Side-chain edits in a minibinder against RidA

The target was RidA, an enamine deaminase that hydrolyses reactive intermediates of amino acid metabolism. The site lay across its helices and adjoining loops, where the strands of a 65-residue minibinder rested. All structures and outcomes described here were computed, and none was confirmed by experiment.

Target sequence: MPLLRKQYPDIAPAGPTYSRSVIAGNMMFISGCTARGTDSQGKSMLEQLDVTLGRLVAVAAAEGAGPGSFAKITCFVTSIADYQLDSDRLEELFATHFQEEYPANSLIEISALAEPGLDVEVEAVVILE

Starting binder sequence: GSDTVTITLDDKTFTVEVPNATVLAVNKVSKRIALLYVKTDDGRFLFSVYRLDEDGNLQPPRVYR

Folding the sequences together gives this model.
């Protein structure tokens, strides 16, 4: 089974050690997205999450998949307290980006992300077709 | 009903008309890409991907379910 490896530099920054997506048959693996390089970098965690989820949705859309095709995401945050600070806003973000068809999800607290001002990173698995 | 929303990319503002739908959210994911989430009058969720080209023109959207 050949793997397709792609970058989407107009959606999210490319890096030298990863593909933005790897596609194996009908499964699409999306490297963790963040707010890197946007006005949300350095802002609140939920402002960063908004752009991060949008990037994932935009990358999947480039391959013809909608929000309901997300099977799994994993959320890496620097503070679970900050992630849950405004639960109404958090619920609104997920309902909007996934159109209430929620993927399986893990929430994990970590000590840091790759750049100053980044507080959330989300990776995804999408089912194509 | 119809709705109208503004989208700002690369410091340029565009007015977008959304017939027979209500805008739920606009999400700017990069300097040149925005998502527009809508709910149609008949209850369907759709989203559109708007892209600003290199000449500063907003391309026609791609619409997804």
């Amino acid at each position: 089974m050949p793997l397709l490896r792609k970058q989407y530099p107009d959606i999210a920054p490319a890096g030298p050690t990863y593909s933005r997506s790897v596609i194996a048959g009908n499964m699409m693996f999306i490297s963790g997205c963040t707010a890197r390089g946007t006005d949300s970098q350095g802002k609140s965690m939920l402002e960063q999450l908004d752009v991060t989820l949008g990037r994932l949705v935009a990358v999947a859309a480039a391959e013809g998949a909608g929000p309901g095709s997300f099977a799994k995401i994993t959320c890496f945050v620097t503070s679970i307290a900050d992630y849950q600070l405004d639960s109404d806003r958090l619920e609104e973000l997920f309902a909007t980006h996934f159109q209430e068809e929620y993927p399986a999800n893990s929430l994990i607290e970590i000590s840091a992300l790759a750049e100053p001002g980044l507080d959330v990173e989300v990776e995804a698995v999408v089912i194509l077709e | 009903g119809s709705d109208t929303v503004t989208i700002t990319l690369d410091d340029k503002t565009f007015t977008v008309e959304v017939p027979n739908a209500t805008v739920l959210a606009v999400n700017k994911v990069s300097k040149r890409i925005a998502l527009l989430y809508v709910k149609t009058d008949d209850g369907r969720f759709l989203f559109s991907v708007y892209r600003l080209d290199e000449d500063g023109n907003l391309q026609p959207p791609r619409v997804y379910r």

Each variant was built on the best design so far and compared with it. Edits always refer to the binder.

The first edit, Y64F, removed the hydroxyl from a strand 6 tyrosine that lay against target A61 and hydrogen-bonded to its backbone. With Y64F in place, the binder was predicted to outbind the starting design, and the edit was kept. The phenylalanine touched target A61, G64, A65 and G66, suggesting that a ring freed of its hydrogen bond could settle across these small residues.

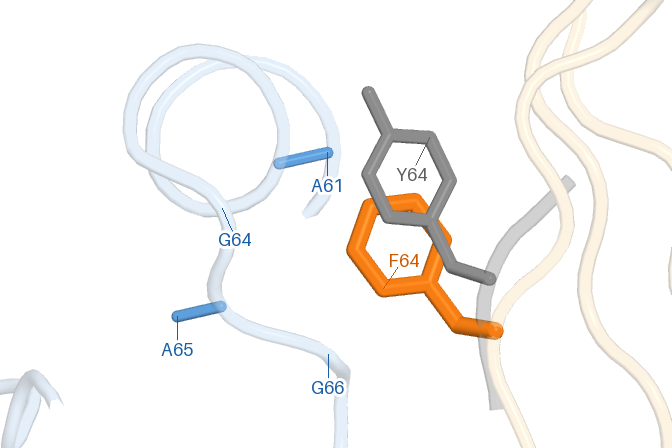
Y64F beside target A61, G64, A65 and G66, with the old side chain gray, the new one orange and target residues blue. These views use one predicted model apiece and draw its polar contacts as dashes; the text goes by what most predictions agree on, which may be fewer bonds.

F45I/F47Y changed two rings on strand 5: F45, which touched target Q99 and E100, and F47, which touched target V57 and P67. The pair produced far weaker predicted binding and was dropped. The binder could not be placed reliably, so I could not tell whether the lost ring, the added hydroxyl or both were responsible.

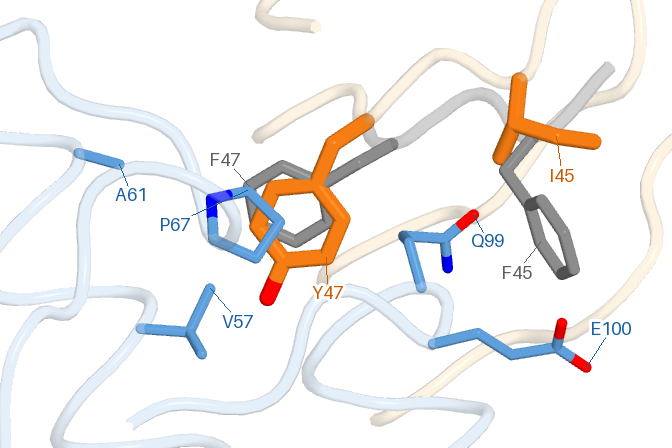
F45I/F47Y with target V57, A61, P67, Q99 and E100.

A25K lengthened a strand 3 alanine that only grazed target T96. This variant came out with about the same predicted affinity and was not kept. The lysine formed a salt bridge with target D50 and touched T96 and H97, but it also approached the target's positively charged R89, which may have offset the gain.

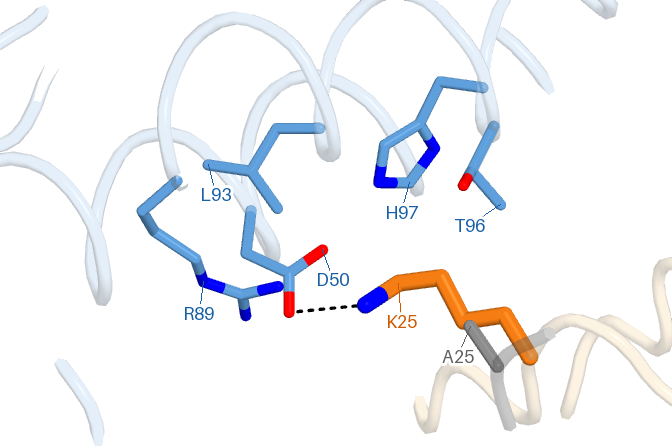
A25K with target D50, R89, T96 and H97.

N27Y/L35D replaced a strand 3 asparagine, which hydrogen-bonded to target D50 and touched H97, and a strand 4 leucine lying on target G54, V57 and A58. Under these edits, predicted affinity fell steeply, and both were discarded. No dependable pose emerged. Losing the amide's hydrogen bonds and burying a carboxylate could each have been costly.

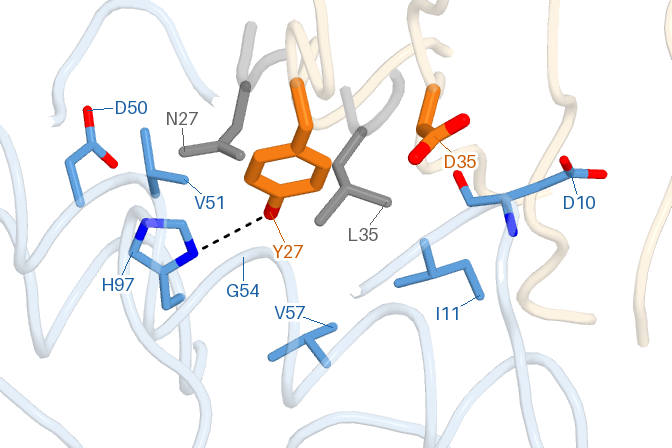
N27Y/L35D with target D50, G54, V57 and H97.

N27Q/F45R extended that same asparagine at target D50 by one methylene and replaced the phenylalanine beside target Q99 and E100. Introducing the pair raised predicted binding, and both edits were carried forward. The glutamine kept the hydrogen bonds to the side chain and backbone of target D50. The arginine retained the ring's packing partners, adding a salt bridge to target E100 and a hydrogen bond from its own backbone to target Q99. Both seemed suited to their polar surroundings, but neither could be credited alone.

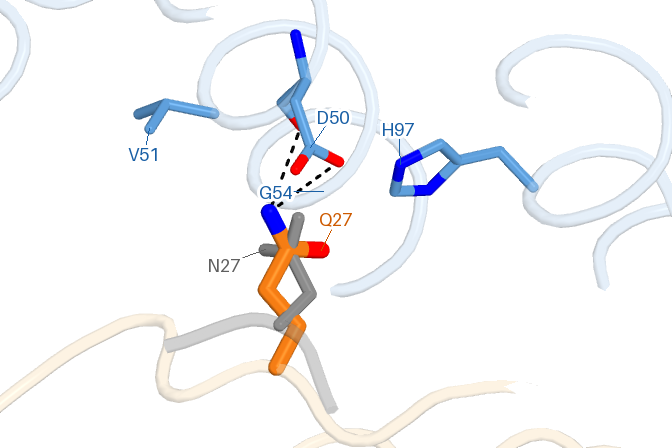
N27Q with target D50, V51, G54 and H97.

L35P/L46I altered the leucine on target G54, V57 and A58, along with a strand 5 leucine that brushed target Q99. With these in place, the binder was predicted to underperform the best design so far, which stood. The proline scarcely reached target G54 and A58, the isoleucine remained marginal, and binder Q27 lost its bond to the target D50 backbone. I suspected the proline, which is short and fits strands poorly, though it was not tested alone.

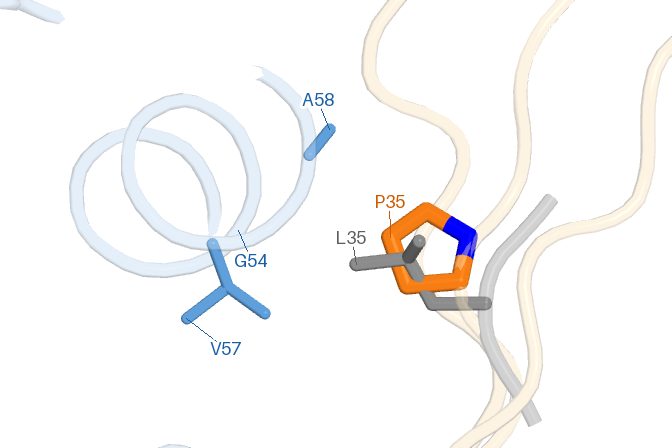
L35P with target G54, V57 and A58.

R65Y replaced the binder's C-terminal arginine, which made only glancing contact with target Q99 and E101. What it produced was much weaker computed binding, so the arginine stayed. The tyrosine found no consistent partner. Attraction to the target's acidic loop may have been lost, but such sparse contacts did not explain so large an effect.

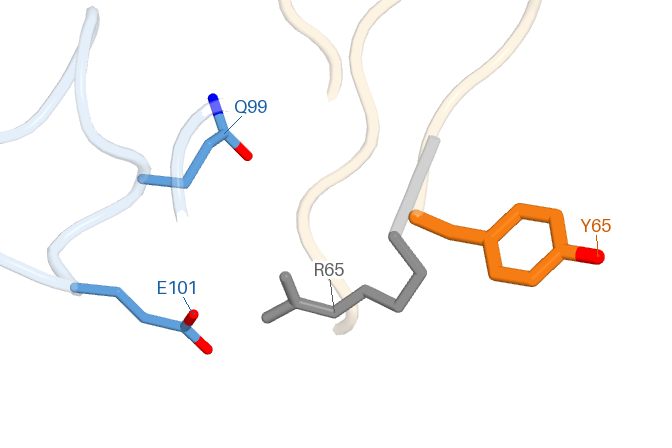
R65Y with target Q99 and E101.

F64Y returned the hydroxyl to the ring covering target A61, G64, A65 and G66. The variant was predicted to lower affinity sharply, and phenylalanine remained. The tyrosine regained its hydrogen bond to the target A61 backbone but left the other three residues, while binder R45 lost its packing against target E100. Broad coverage of this patch was apparently worth more than the hydrogen bond.

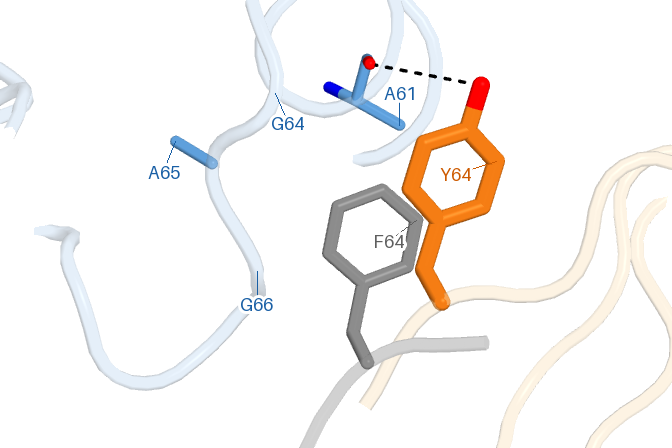
F64Y with target A61, G64, A65 and G66.

Y37H put a smaller ring on strand 4, where tyrosine had rested on target T96 and H97 and hydrogen-bonded to the latter. Under this edit, modelled affinity dropped a long way, and the variant was set aside. There was no trustworthy pose to inspect. Histidine may have been too short to supply both the packing and the hydrogen bond.

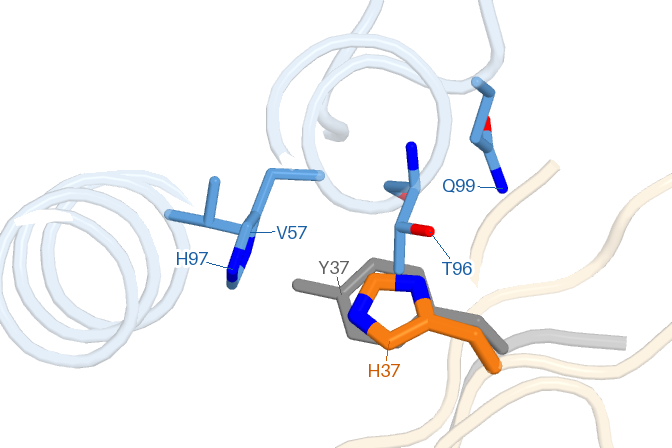
Y37H with target V57, T96, H97 and Q99.

R45G removed the side chain that lay along target Q99 and paired with E100. Introducing it greatly lowered predicted binding, so it was not adopted. The glycine hardly met target Q99, and some distance away binder Q27 lost its hydrogen bonds to target D50 while picking up other contacts. Lost packing and a more flexible strand may together have shifted the interface.

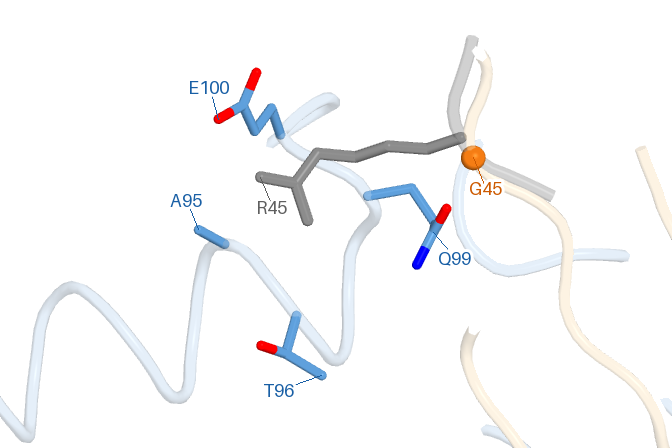
R45G with target A95, T96, Q99 and E100.

F47M exchanged the strand 5 ring on target V57 and P67 for a flexible, nonpolar chain. With F47M in place, the binder was predicted to outbind the best design so far, and it took that design's place. Methionine touched the same two residues, so the contacts alone did not explain the gain. It may simply have fitted their shape more easily.

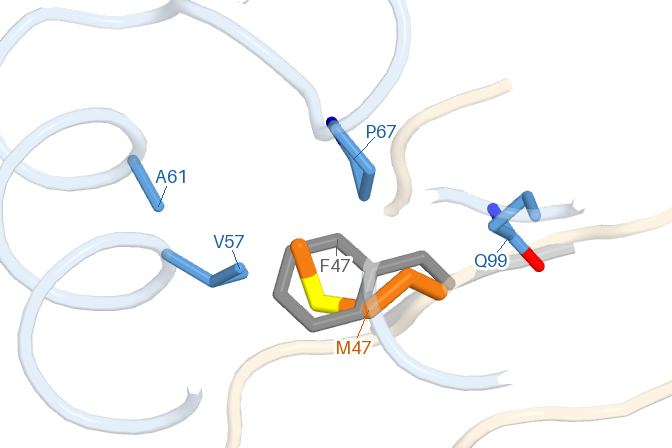
F47M with target V57, A61, P67 and Q99.

L35E placed a charge where leucine now lay against target G54 and V57. The result was far weaker predicted binding, and the edit was rejected. The binder had no well-defined position on the target. A carboxylate here would probably have had to shed water against a nonpolar surface that offered nothing in return.

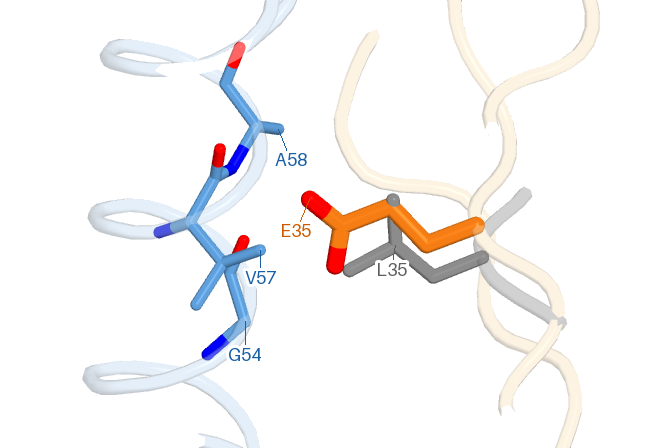
L35E, laid onto the earlier design's pose, with target G54, V57 and A58.

L35V substituted a shorter, beta-branched residue for that same leucine on target G54 and V57. This variant came out lower in predicted affinity, and leucine was retained. Valine only skimmed target G54 and A58, while binder V29 and I33 lost contact with target A58 and I11, respectively. The position seemed to need reach as well as nonpolar character.

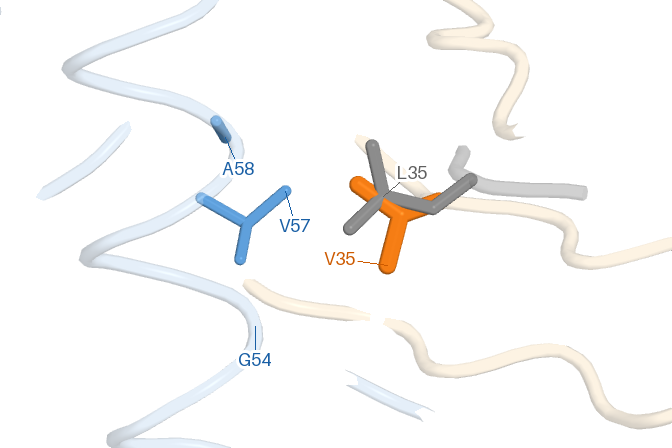
L35V with target G54, V57 and A58.

A25M gave a long, uncharged side chain to the position where alanine just reached target T96. Under A25M, computed affinity hardly moved, and the edit was left out. Methionine lay against target T96 and H97, so extra packing alone appeared to be worth little there.

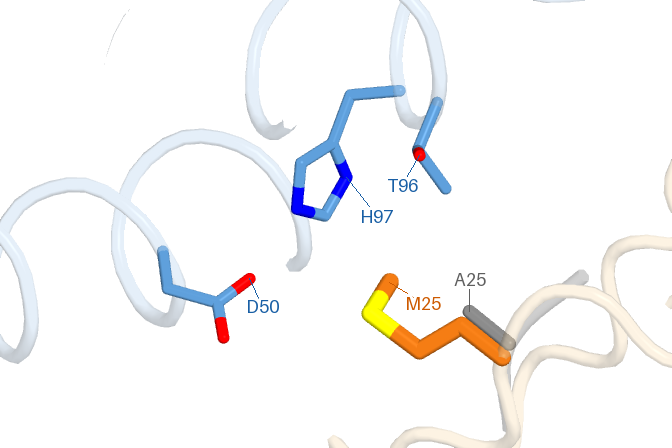
A25M with target D50, T96 and H97.

A25L/F64I enlarged that alanine near target T96 and replaced the ring spanning target A61, G64, A65 and G66. Introducing both lowered predicted binding severely, and neither was kept. The leucine touched target T96, while the isoleucine held only target A61. That loss of coverage resembled F64Y and made position 64 the likelier cause, although the edits were not separated.

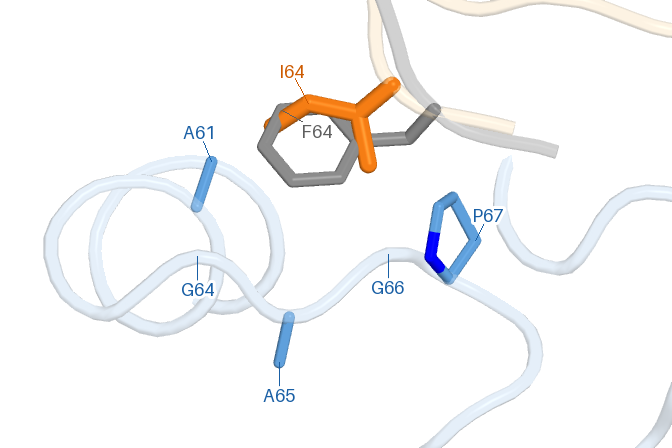
F64I with target A61, G64, A65, G66 and P67.

A25K was tried again, with the alanine still grazing target T96 but the binder now also carrying N27Q/F45R/F47M. With lysine in place, it was predicted to outbind the best design so far, and the edit was kept. The lysine again paired with target D50, touched T96 and sat near R89. These contacts were too much like the earlier ones to explain the different outcome. Perhaps the intervening edits, including the nearby glutamine that shared target D50, had changed the value of the salt bridge.

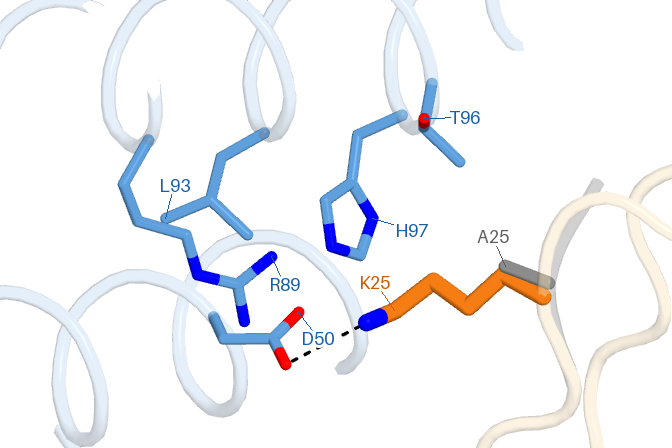
A25K with target D50, R89, L93, T96 and H97.

Y37R replaced the tyrosine that covered target T96 and H97 and hydrogen-bonded to H97. It produced weaker predicted binding, and tyrosine stayed. Arginine preserved those contacts and added hydrogen bonds to the backbone of both residues, but binder L35 lost target V57 and binder L46 lost a backbone hydrogen bond to target Q99. The local gains seemed to come at the expense of the surrounding fit.

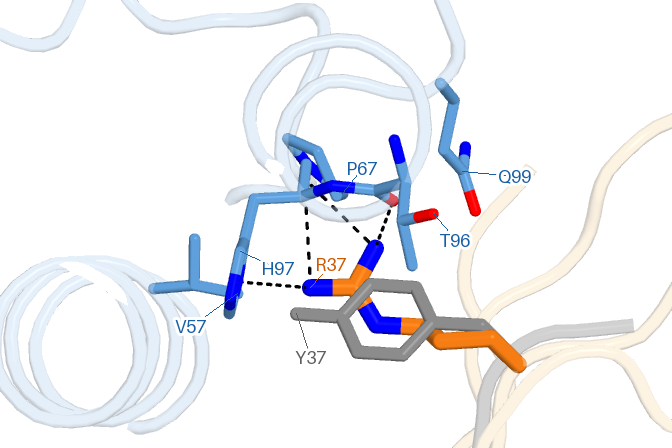
Y37R with target V57, T96, H97 and Q99.

R45Q removed the charge from the residue that lay against target Q99 and formed a salt bridge with E100. The variant was predicted to leave affinity about the same, so arginine was retained. Glutamine lost the salt bridge but packed against target Q99 and hydrogen-bonded to it through its own backbone. Taken with R45G, this suggested that a side chain reaching target Q99 mattered more than the charge.

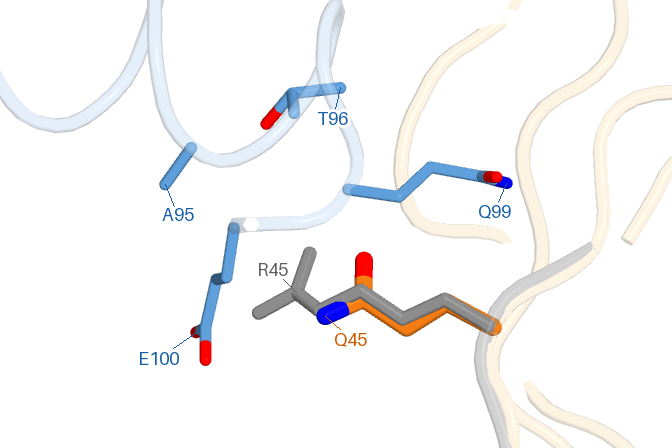
R45Q with target A95, T96, Q99 and E100.

The best design overall carried A25K/N27Q/F45R/F47M/Y64F. It was predicted to bind far better than the starting design, with a confidently modelled interface.

Final binder sequence: GSDTVTITLDDKTFTVEVPNATVLKVQKVSKRIALLYVKTDDGRRLMSVYRLDEDGNLQPPRVFR

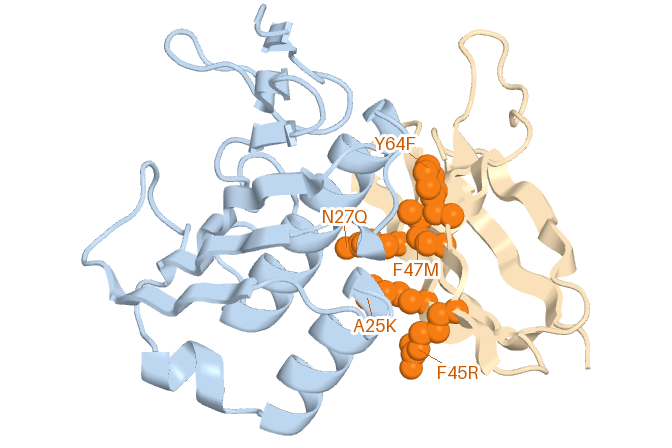
The final complex, with the target pale blue, the binder pale orange and side chains that differ from the start as orange spheres.

The predictions favored a nonpolar centre with side chains of particular shapes: leucine at binder position 35 against target G54 and V57, methionine at 47 against target V57 and P67, and phenylalanine at 64 across target A61 and G64 to G66. Beside this centre they favored tyrosine at binder position 37, for both packing and hydrogen bonding at target H97.

On the polar side, the preferred binder met target D50 with glutamine at 27, an edit never tested alone, and lysine at 25, which helped only in the later background. Binder position 45 needed a side chain long enough to lie along target Q99, with arginine and glutamine serving about equally. Binder S30, I33 and R51 contacted the target loop at D10 and I11, but were never varied.

The predictions argued against charged or shorter residues at binder position 35, histidine or arginine at 37, glycine at 45, and tyrosine at 64 or 65. At both 37 and 64, extra hydrogen bonds came with lost packing and weaker predicted binding, so a new polar contact was best judged alongside whatever it displaced.